Q: The target is endonuclease YncB, of the thermonuclease family, from Desulfovibrio.

Target sequence: MSRGKFCAVLLLGLLAASNAAAKAREGYVLHVEDGNTVTIAYAPEGTQPDAVLRFYGIEAPTLQQPLGPEARARLAALMPVGTKVSVDPVGESEDGPLVAIVQVGGTSVNYQLVMEGLAWVDRQRCRAVFCRRWYIQEHQAVLERRGIWGLNIGTPPWQWGR

Starting minibinder sequence: MVSDAMTRDELIDRAESLFRQLGISDPIEIAWKMYMITGGRAASADAATDDDLRRFVRALERALDYVENGDGESADPRKAPLMVIDELDE

Folding the sequences together gives this model.
Amino acid sequence: MSRGKFCAVLLLGLLAASNAAAKAREGYVLHVEDGNTVTIAYAPEGTQPDAVLRFYGIEAPTLQQPLGPEARARLAALMPVGTKVSVDPVGESEDGPLVAIVQVGGTSVNYQLVMEGLAWVDRQRCRAVFCRRWYIQEHQAVLERRGIWGLNIGTPPWQWGR
Amino acid sequence: MVSDAMTRDELIDRAESLFRQLGISDPIEIAWKMYMITGGRAASADAATDDDLRRFVRALERALDYVENGDGESADPRKAPLMVIDELDE
Repeated sequence: MSRGKFCAVLLLGLLAASNAAAKAREGYVLHVEDGNTVTIAYAPEGTQPDAVLRFYGIEAPTLQQPLGPEARARLAALMPVGTKVSVDPVGESEDGPLVAIVQVGGTSVNYQLVMEGLAWVDRQRCRAVFCRRWYIQEHQAVLERRGIWGLNIGTPPWQWGR
Repeated sequence: MVSDAMTRDELIDRAESLFRQLGISDPIEIAWKMYMITGGRAASADAATDDDLRRFVRALERALDYVENGDGESADPRKAPLMVIDELDE
């Protein structure tokens, strides 16, 4: 029995891994799928796969629902192909795209759609403290009958796909 | 004034009285407020449990109190912040 055993105790210098770089998620718009969903390429190019993002905490009409094409068109105007975006992942979909707050020039696209009445707040999923600002703007959109809220369809938007 | 002893009909009657006092008559606005206050569980009385209706009535009572006793000089009852109602954190 003659194996020389080195205790190669890898003294992992477990310097506490500094994760200071994990914060910035930037990318560029590839395609606006509908008012709920955008595909982006992360920056720097080639470091991460392209991502399909769903907007956190809001719902826009599907393309088959009232104002669905309008919501997509407005979103495409806010974020044309090639537009630089900041992506703040705030949750996971179990079987779907990454759920995120998306900003263009420091402005939340999620919030902008709600303010214009082209999306509503998903009351069951928007639980963060900042959702209160979004509810206030949604209330204003309701009072002013903006977009969705002025359609006079007799059913509220959260019932359209239920 | 909402109690666990109030019947469903009493809760509905109270809610309607509070709507009149707050000046809220738009069915879409009413459905939106119920949806918000019940945490997305209900947007009509038919869909609401008795507990949801109690929360709704309490929220309307707090909104009325805010308008009458808080910053009511500039407060529009229809714009009264639902955020004085802690239904988001239940």

A: All structures and outcomes here are predictions, and none is measured.

Q: The first mutant changes binder Glu29 to His. The glutamate only grazes target His139, Val142 and Leu143. Would it bind more weakly than the starting design, or more strongly?

A: More strongly, by prediction, so it becomes the parent sequence. His29 hydrogen-bonds to target His139 and rests against it and Val142. The ring probably fits this patch more closely here.

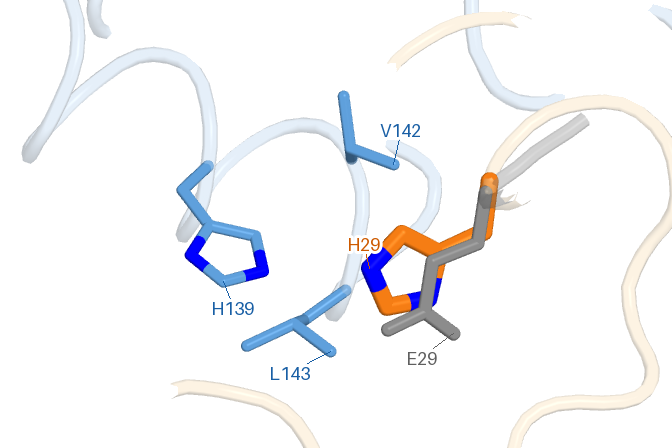
Glu29 to His, with the old side chain gray, the new one orange, and target His139, Val142 and Leu143 blue. Dashes in these pictures mark polar contacts in a single prediction; the text follows the consensus of the predictions, so the two can differ.

Q: Next come Ala43 to Lys, Leu82 to Val and Asp89 to Ala. On the target, the alanine touches Trp158, the leucine meets Tyr135, Ile136 and His139, and the aspartate pairs with Arg123. Should I expect a boost?

A: No, expect a steep decline, so the parent sequence stays. No reliable bound arrangement emerges. Lost packing or the lost salt bridge could be responsible.

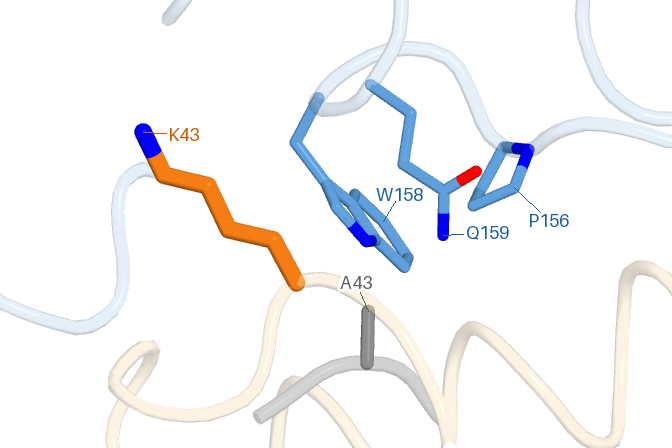
Ala43 to Lys, with target Pro156, Trp158 and Gln159.

Q: In the binder's loops, Asp26 forms a salt bridge with target Arg145, and Ser44 brushes target Gln159. Can Asp26 to Ser with Ser44 to Asn out-bind the parent sequence?

A: No, it is predicted to fall far short, with its placement uncertain. Losing the charge pair is a plausible cause, though neither change is tested alone.

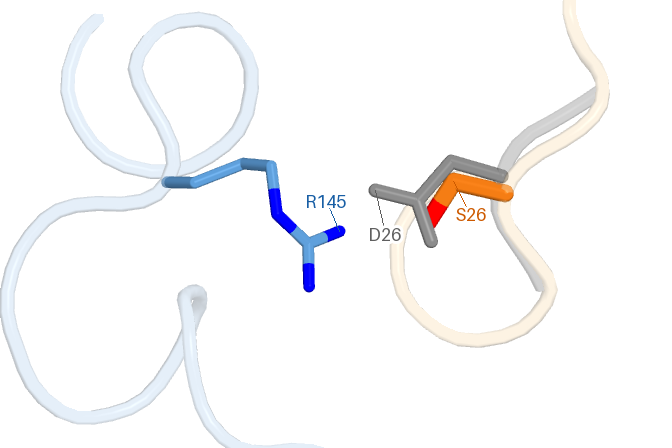
Asp26 to Ser, with target Arg145.

Q: Tyr35, in binder helix 2, lies against target Arg123 and Trp158 and hydrogen-bonds to that arginine's backbone. After Tyr35 to Gln, does the binder attach better?

A: No, it is predicted to attach far less well, with no convincing fit. Glutamine can hydrogen-bond, but presumably cannot replace the ring's broad packing surface.

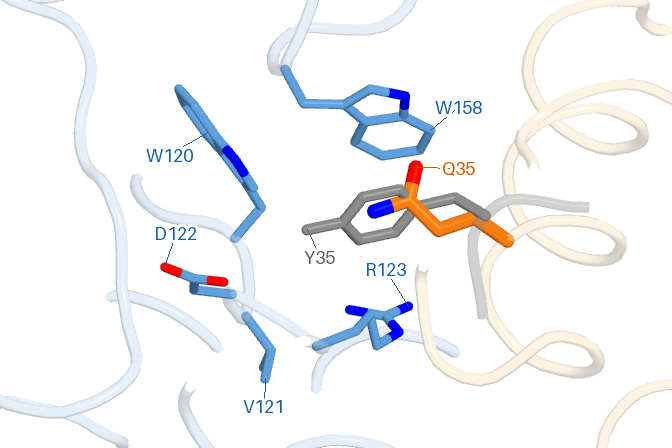
Tyr35 to Gln, with target residues including Arg123 and Trp158.

Q: In binder helix 4, Lys79 touches target Leu143, while Asp86 touches target Arg132 and hydrogen-bonds to Tyr135. Would Lys79 to Tyr with Asp86 to Phe weaken or strengthen binding?

A: Strengthen it, the predictions say, and both carry forward. Tyr79 meets target His139 and Leu143 and hydrogen-bonds to Gln140, while Phe86 covers target Arg132, Tyr135 and Ile136. The added packing may outweigh losses elsewhere, including binder His29's bond to target His139.

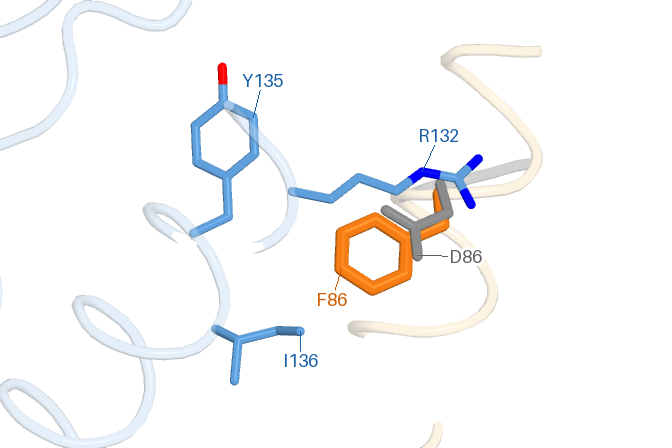
Asp86 to Phe, with target Arg132, Tyr135 and Ile136.

Q: Asp26 to Gln, Tyr79 to Thr and Phe86 to Glu replace those two rings and the partner of target Arg145. Should I expect tighter binding?

A: No, expect a large drop. The mutant has no dependable position on the target, perhaps because it gives up a salt bridge and aromatic packing together.

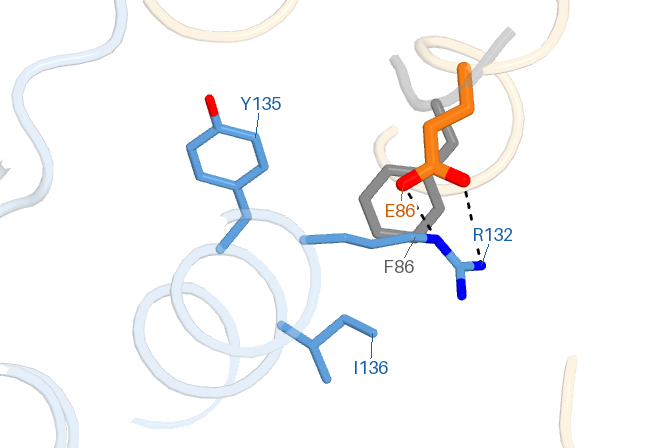
Phe86 to Glu, with target Arg132, Tyr135 and Ile136.

Q: Binder His29 now touches target Val142 and Leu143, hydrogen-bonding to the valine's backbone. Can the reversal, His29 to Glu, beat the parent sequence?

A: Yes, it is predicted to, and it is kept. Glu29 touches target Leu143. Binder Lys33 gains a hydrogen bond to target His139, while binder Tyr35 loses its bond to Arg123. The preference at 29 apparently depends on the intervening changes at 79 and 86, though the contacts do not settle why.

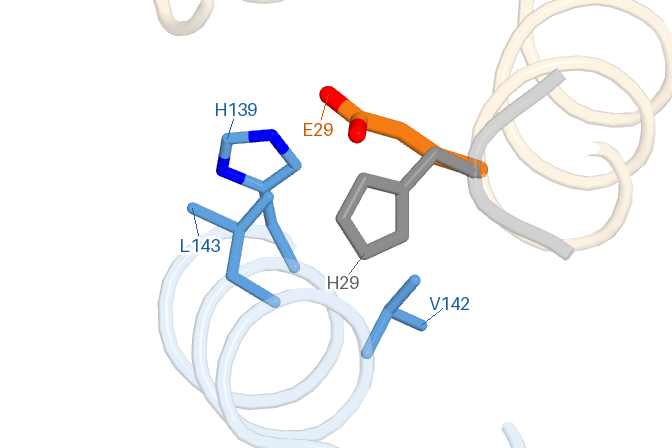
His29 to Glu, with target His139, Val142 and Leu143.

Q: Binder Lys33 has that bond, Tyr79 meets target His139, Gln140 and Leu143, and Pro81 has no lasting contact. After Lys33 to Tyr, Tyr79 to Lys and Pro81 to Met, is attachment better?

A: Yes, computed attachment improves, giving a new parent sequence. Tyr33 both hydrogen-bonds to target His139 and packs against it, while Lys79 and Met81 make no consistent contact. Packing around His139 may help, but no single change can be credited.

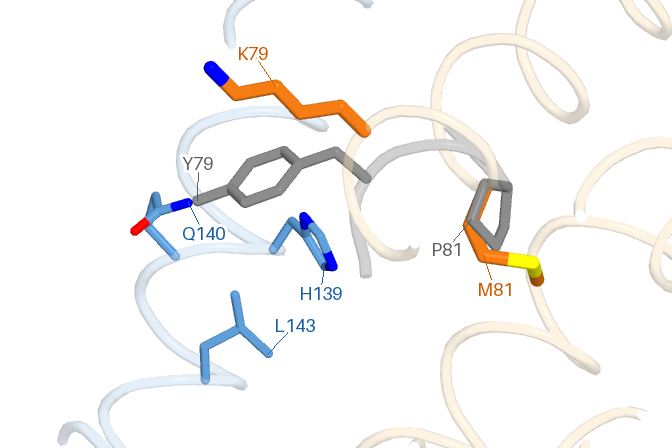
Tyr79 to Lys and Pro81 to Met, with target His139, Gln140 and Leu143.

Q: Binder Met36 sits against target Arg123 and Tyr135, with a backbone hydrogen bond to the arginine. Would Met36 to Phe bind more weakly or more strongly?

A: Probably neither; predicted binding is roughly equal, so methionine stays. Phe36 keeps those contacts and adds target Val121, but binder Gly40 loses its backbone bond to target Gln124. Gains and losses may cancel.

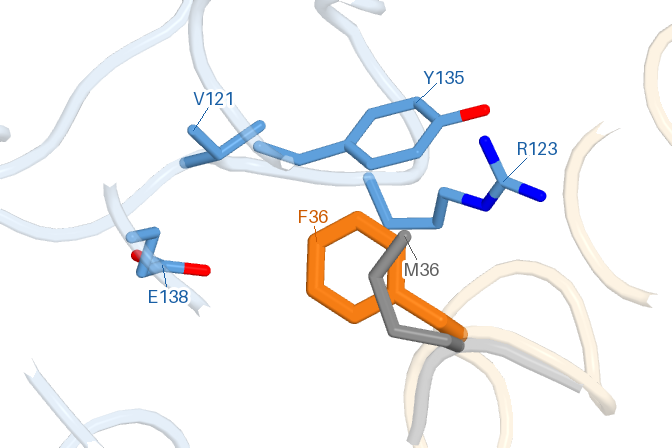
Met36 to Phe, with target Val121, Arg123, Tyr135 and Glu138.

Q: Binder Tyr35 touches target Trp158 and Arg123, again bonding to the latter's backbone. Phe86 covers target Arg132, Tyr135 and Ile136, with a backbone bond to Arg132. Should I expect a gain from Tyr35 to Met with Phe86 to Trp?

A: No, expect a decline. Met35 retains only Trp158, and Trp86 covers the same residues without the hydrogen bond. Either loss could matter.

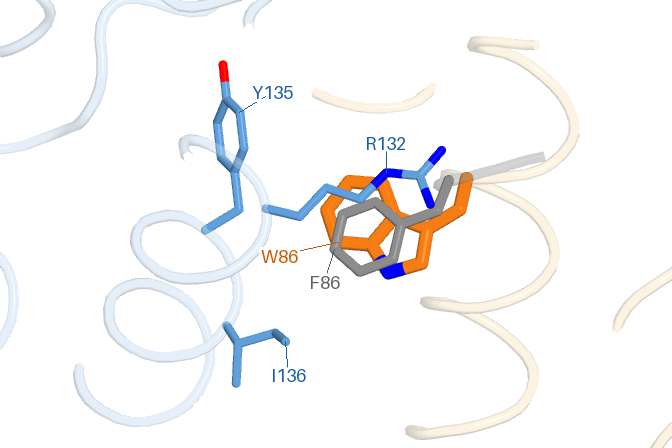
Phe86 to Trp, with target Arg132, Tyr135 and Ile136.

Q: Take Ala43 to Val, Arg78 to Asp and Leu82 to Ala. On the target, the alanine meets Trp158, the arginine His139 and Leu143, and the leucine His139. Can this mutant out-bind the parent sequence?

A: No, it falls short in the predictions. Val43 adds backbone hydrogen bonds to target Trp158 and Gln159, but Asp78 keeps only Leu143, and Ala82 scarcely reaches His139. Thinner packing around that histidine may be the cost.

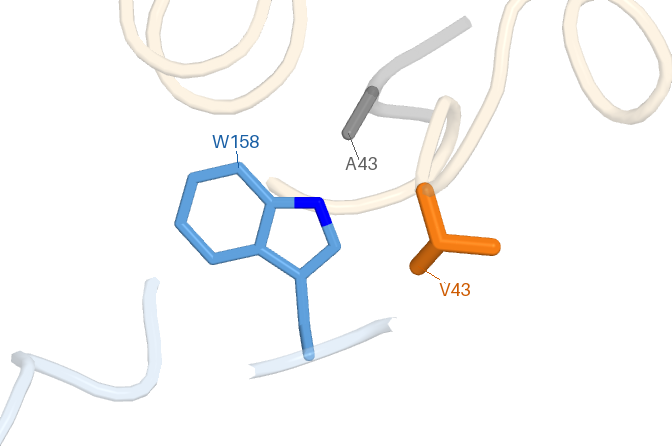
Ala43 to Val beside target Trp158, with the old binder laid onto the new pose.

Q: Binder Trp32 hydrogen-bonds to target Glu138 and nestles among it, His139, Val142 and Trp158. Does the binder hold on better after Trp32 to Lys?

A: No, its predicted hold is far weaker, and it cannot be placed with confidence. A flexible, charged chain probably cannot fill the space of the large ring, even with a glutamate nearby.

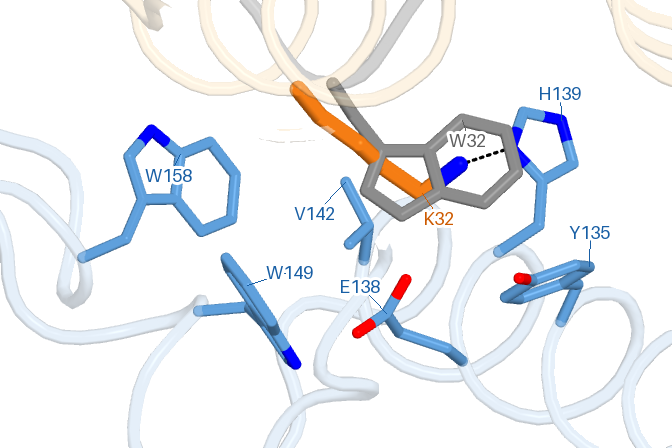
Trp32 to Lys, with target residues including Glu138, His139, Val142 and Trp158.

Q: Glu90, at the binder's end, forms a salt bridge with target Arg132. Would Glu90 to Tyr make binding weaker or stronger?

A: Probably neither; modelled binding is similar, and glutamate stays. Tyr90 leans on Arg132, and binder Asp89 gains a salt bridge with target Arg127, which may compensate.

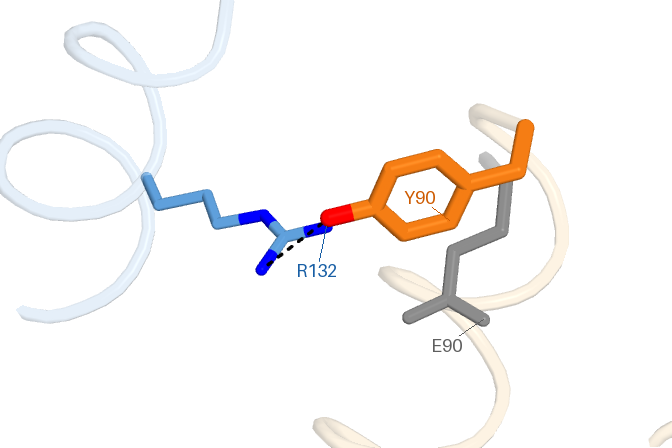
Glu90 to Tyr, with target Arg132.

Q: Binder Asp26 pairs with target Arg145, Trp32 fills its site beside target Glu138, and Arg78 touches target His139 and Leu143. Should I expect Asp26 to Glu, Trp32 to Thr and Arg78 to His to boost binding?

A: No, expect a sharp fall, with no trustworthy complex. Losing the large ring is a likely contributor, given the lysine mutant, but the other changes may add to it.

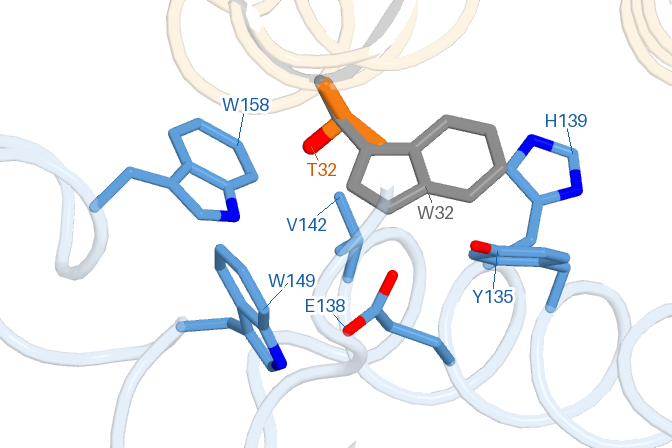
Trp32 to Thr near target Glu138, His139 and Trp158, with the mutant laid onto the earlier design's pose.

Q: Trp32 to Tyr and Arg78 to Phe revisit two of those sites, and Gly40 to Ser replaces a loop residue whose backbone bonds to target Gln124. Can the three together beat the parent sequence?

A: No, predicted binding is weaker. Tyr32 keeps the tryptophan's partners and adds target Trp149, but Ser40 loses Gln124, Phe78 loses His139, and binder Ala43 leaves target Trp158. These losses may explain the decline, so tyrosine itself cannot be judged.

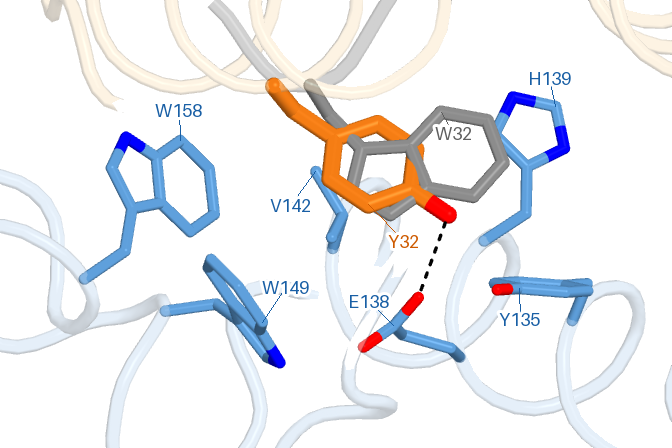
Trp32 to Tyr, with target residues including Glu138, Trp149 and Trp158.

Q: Binder loop residue Arg41 only skims target Gln124. After Arg41 to Asn, does the binder attach better?

A: No, it is predicted to attach about as before, so arginine stays. Asparagine also just skims Gln124, suggesting that neither side chain contributes much.

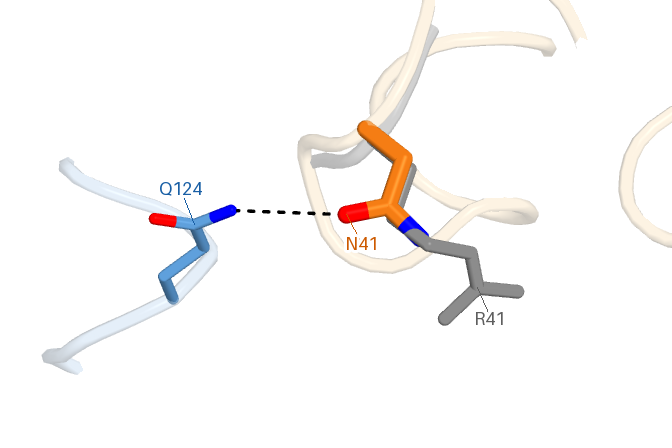
Arg41 to Asn, with target Gln124.

Q: In the same loop, Gly39 lightly touches target Arg123 and Gln124. Would Gly39 to Ala weaken or strengthen binding?

A: Probably neither; the predictions are roughly equal, and glycine stays. Contact remains marginal, so the methyl group seems tolerated without adding much.

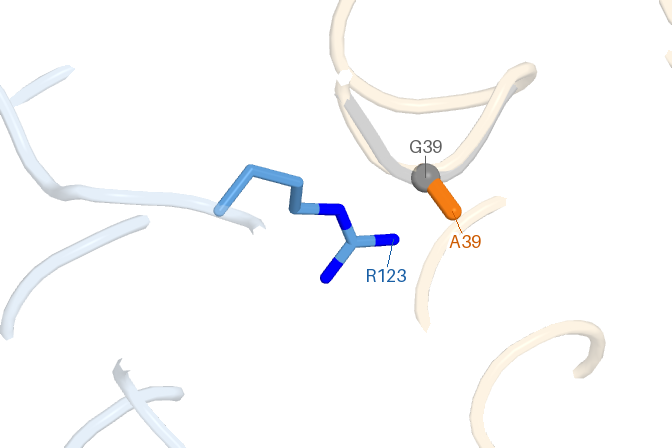
Gly39 to Ala, with target Arg123.

Q: Which design is best overall?

A: The one carrying Lys33 to Tyr, Pro81 to Met and Asp86 to Phe, with positions 29 and 79 back at their starting residues. It is predicted to bind far better than the start, with a confidently modelled interface.

Final sequence: MVSDAMTRDELIDRAESLFRQLGISDPIEIAWYMYMITGGRAASADAATDDDLRRFVRALERALDYVENGDGESADPRKAMLMVIFELDE

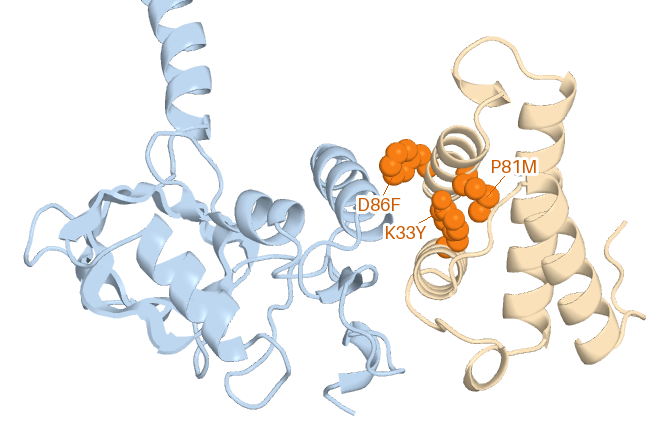
The final complex, with the target pale blue, the binder pale orange, and side chains that differ from the start as orange spheres.

Q: What does this target want from a binder?

A: The predictions favor aromatic side chains that both pack and hydrogen-bond. The clearest cases are in binder helix 2: Trp32 against target Glu138, His139, Val142 and Trp158, and Tyr35 against target Arg123 and Trp158.

Combined changes suggest, less firmly, a preference for Phe86 over target Arg132, Tyr135 and Ile136, and for Tyr33, Arg78 and Leu82 around target His139. They also support keeping acidic Asp26 and Asp89 opposite target Arg145 and Arg123, and small residues at binder positions 40 and 43.

Binder positions 36, 39, 41 and 90 tolerate the changes tried without gain, and the choice at 29 appears to depend on context. Above all, the predictions argue against replacing the rings at 32 and 35 with non-aromatic side chains, and they disfavor the combinations that remove the charge at 26 or thin the packing around target His139.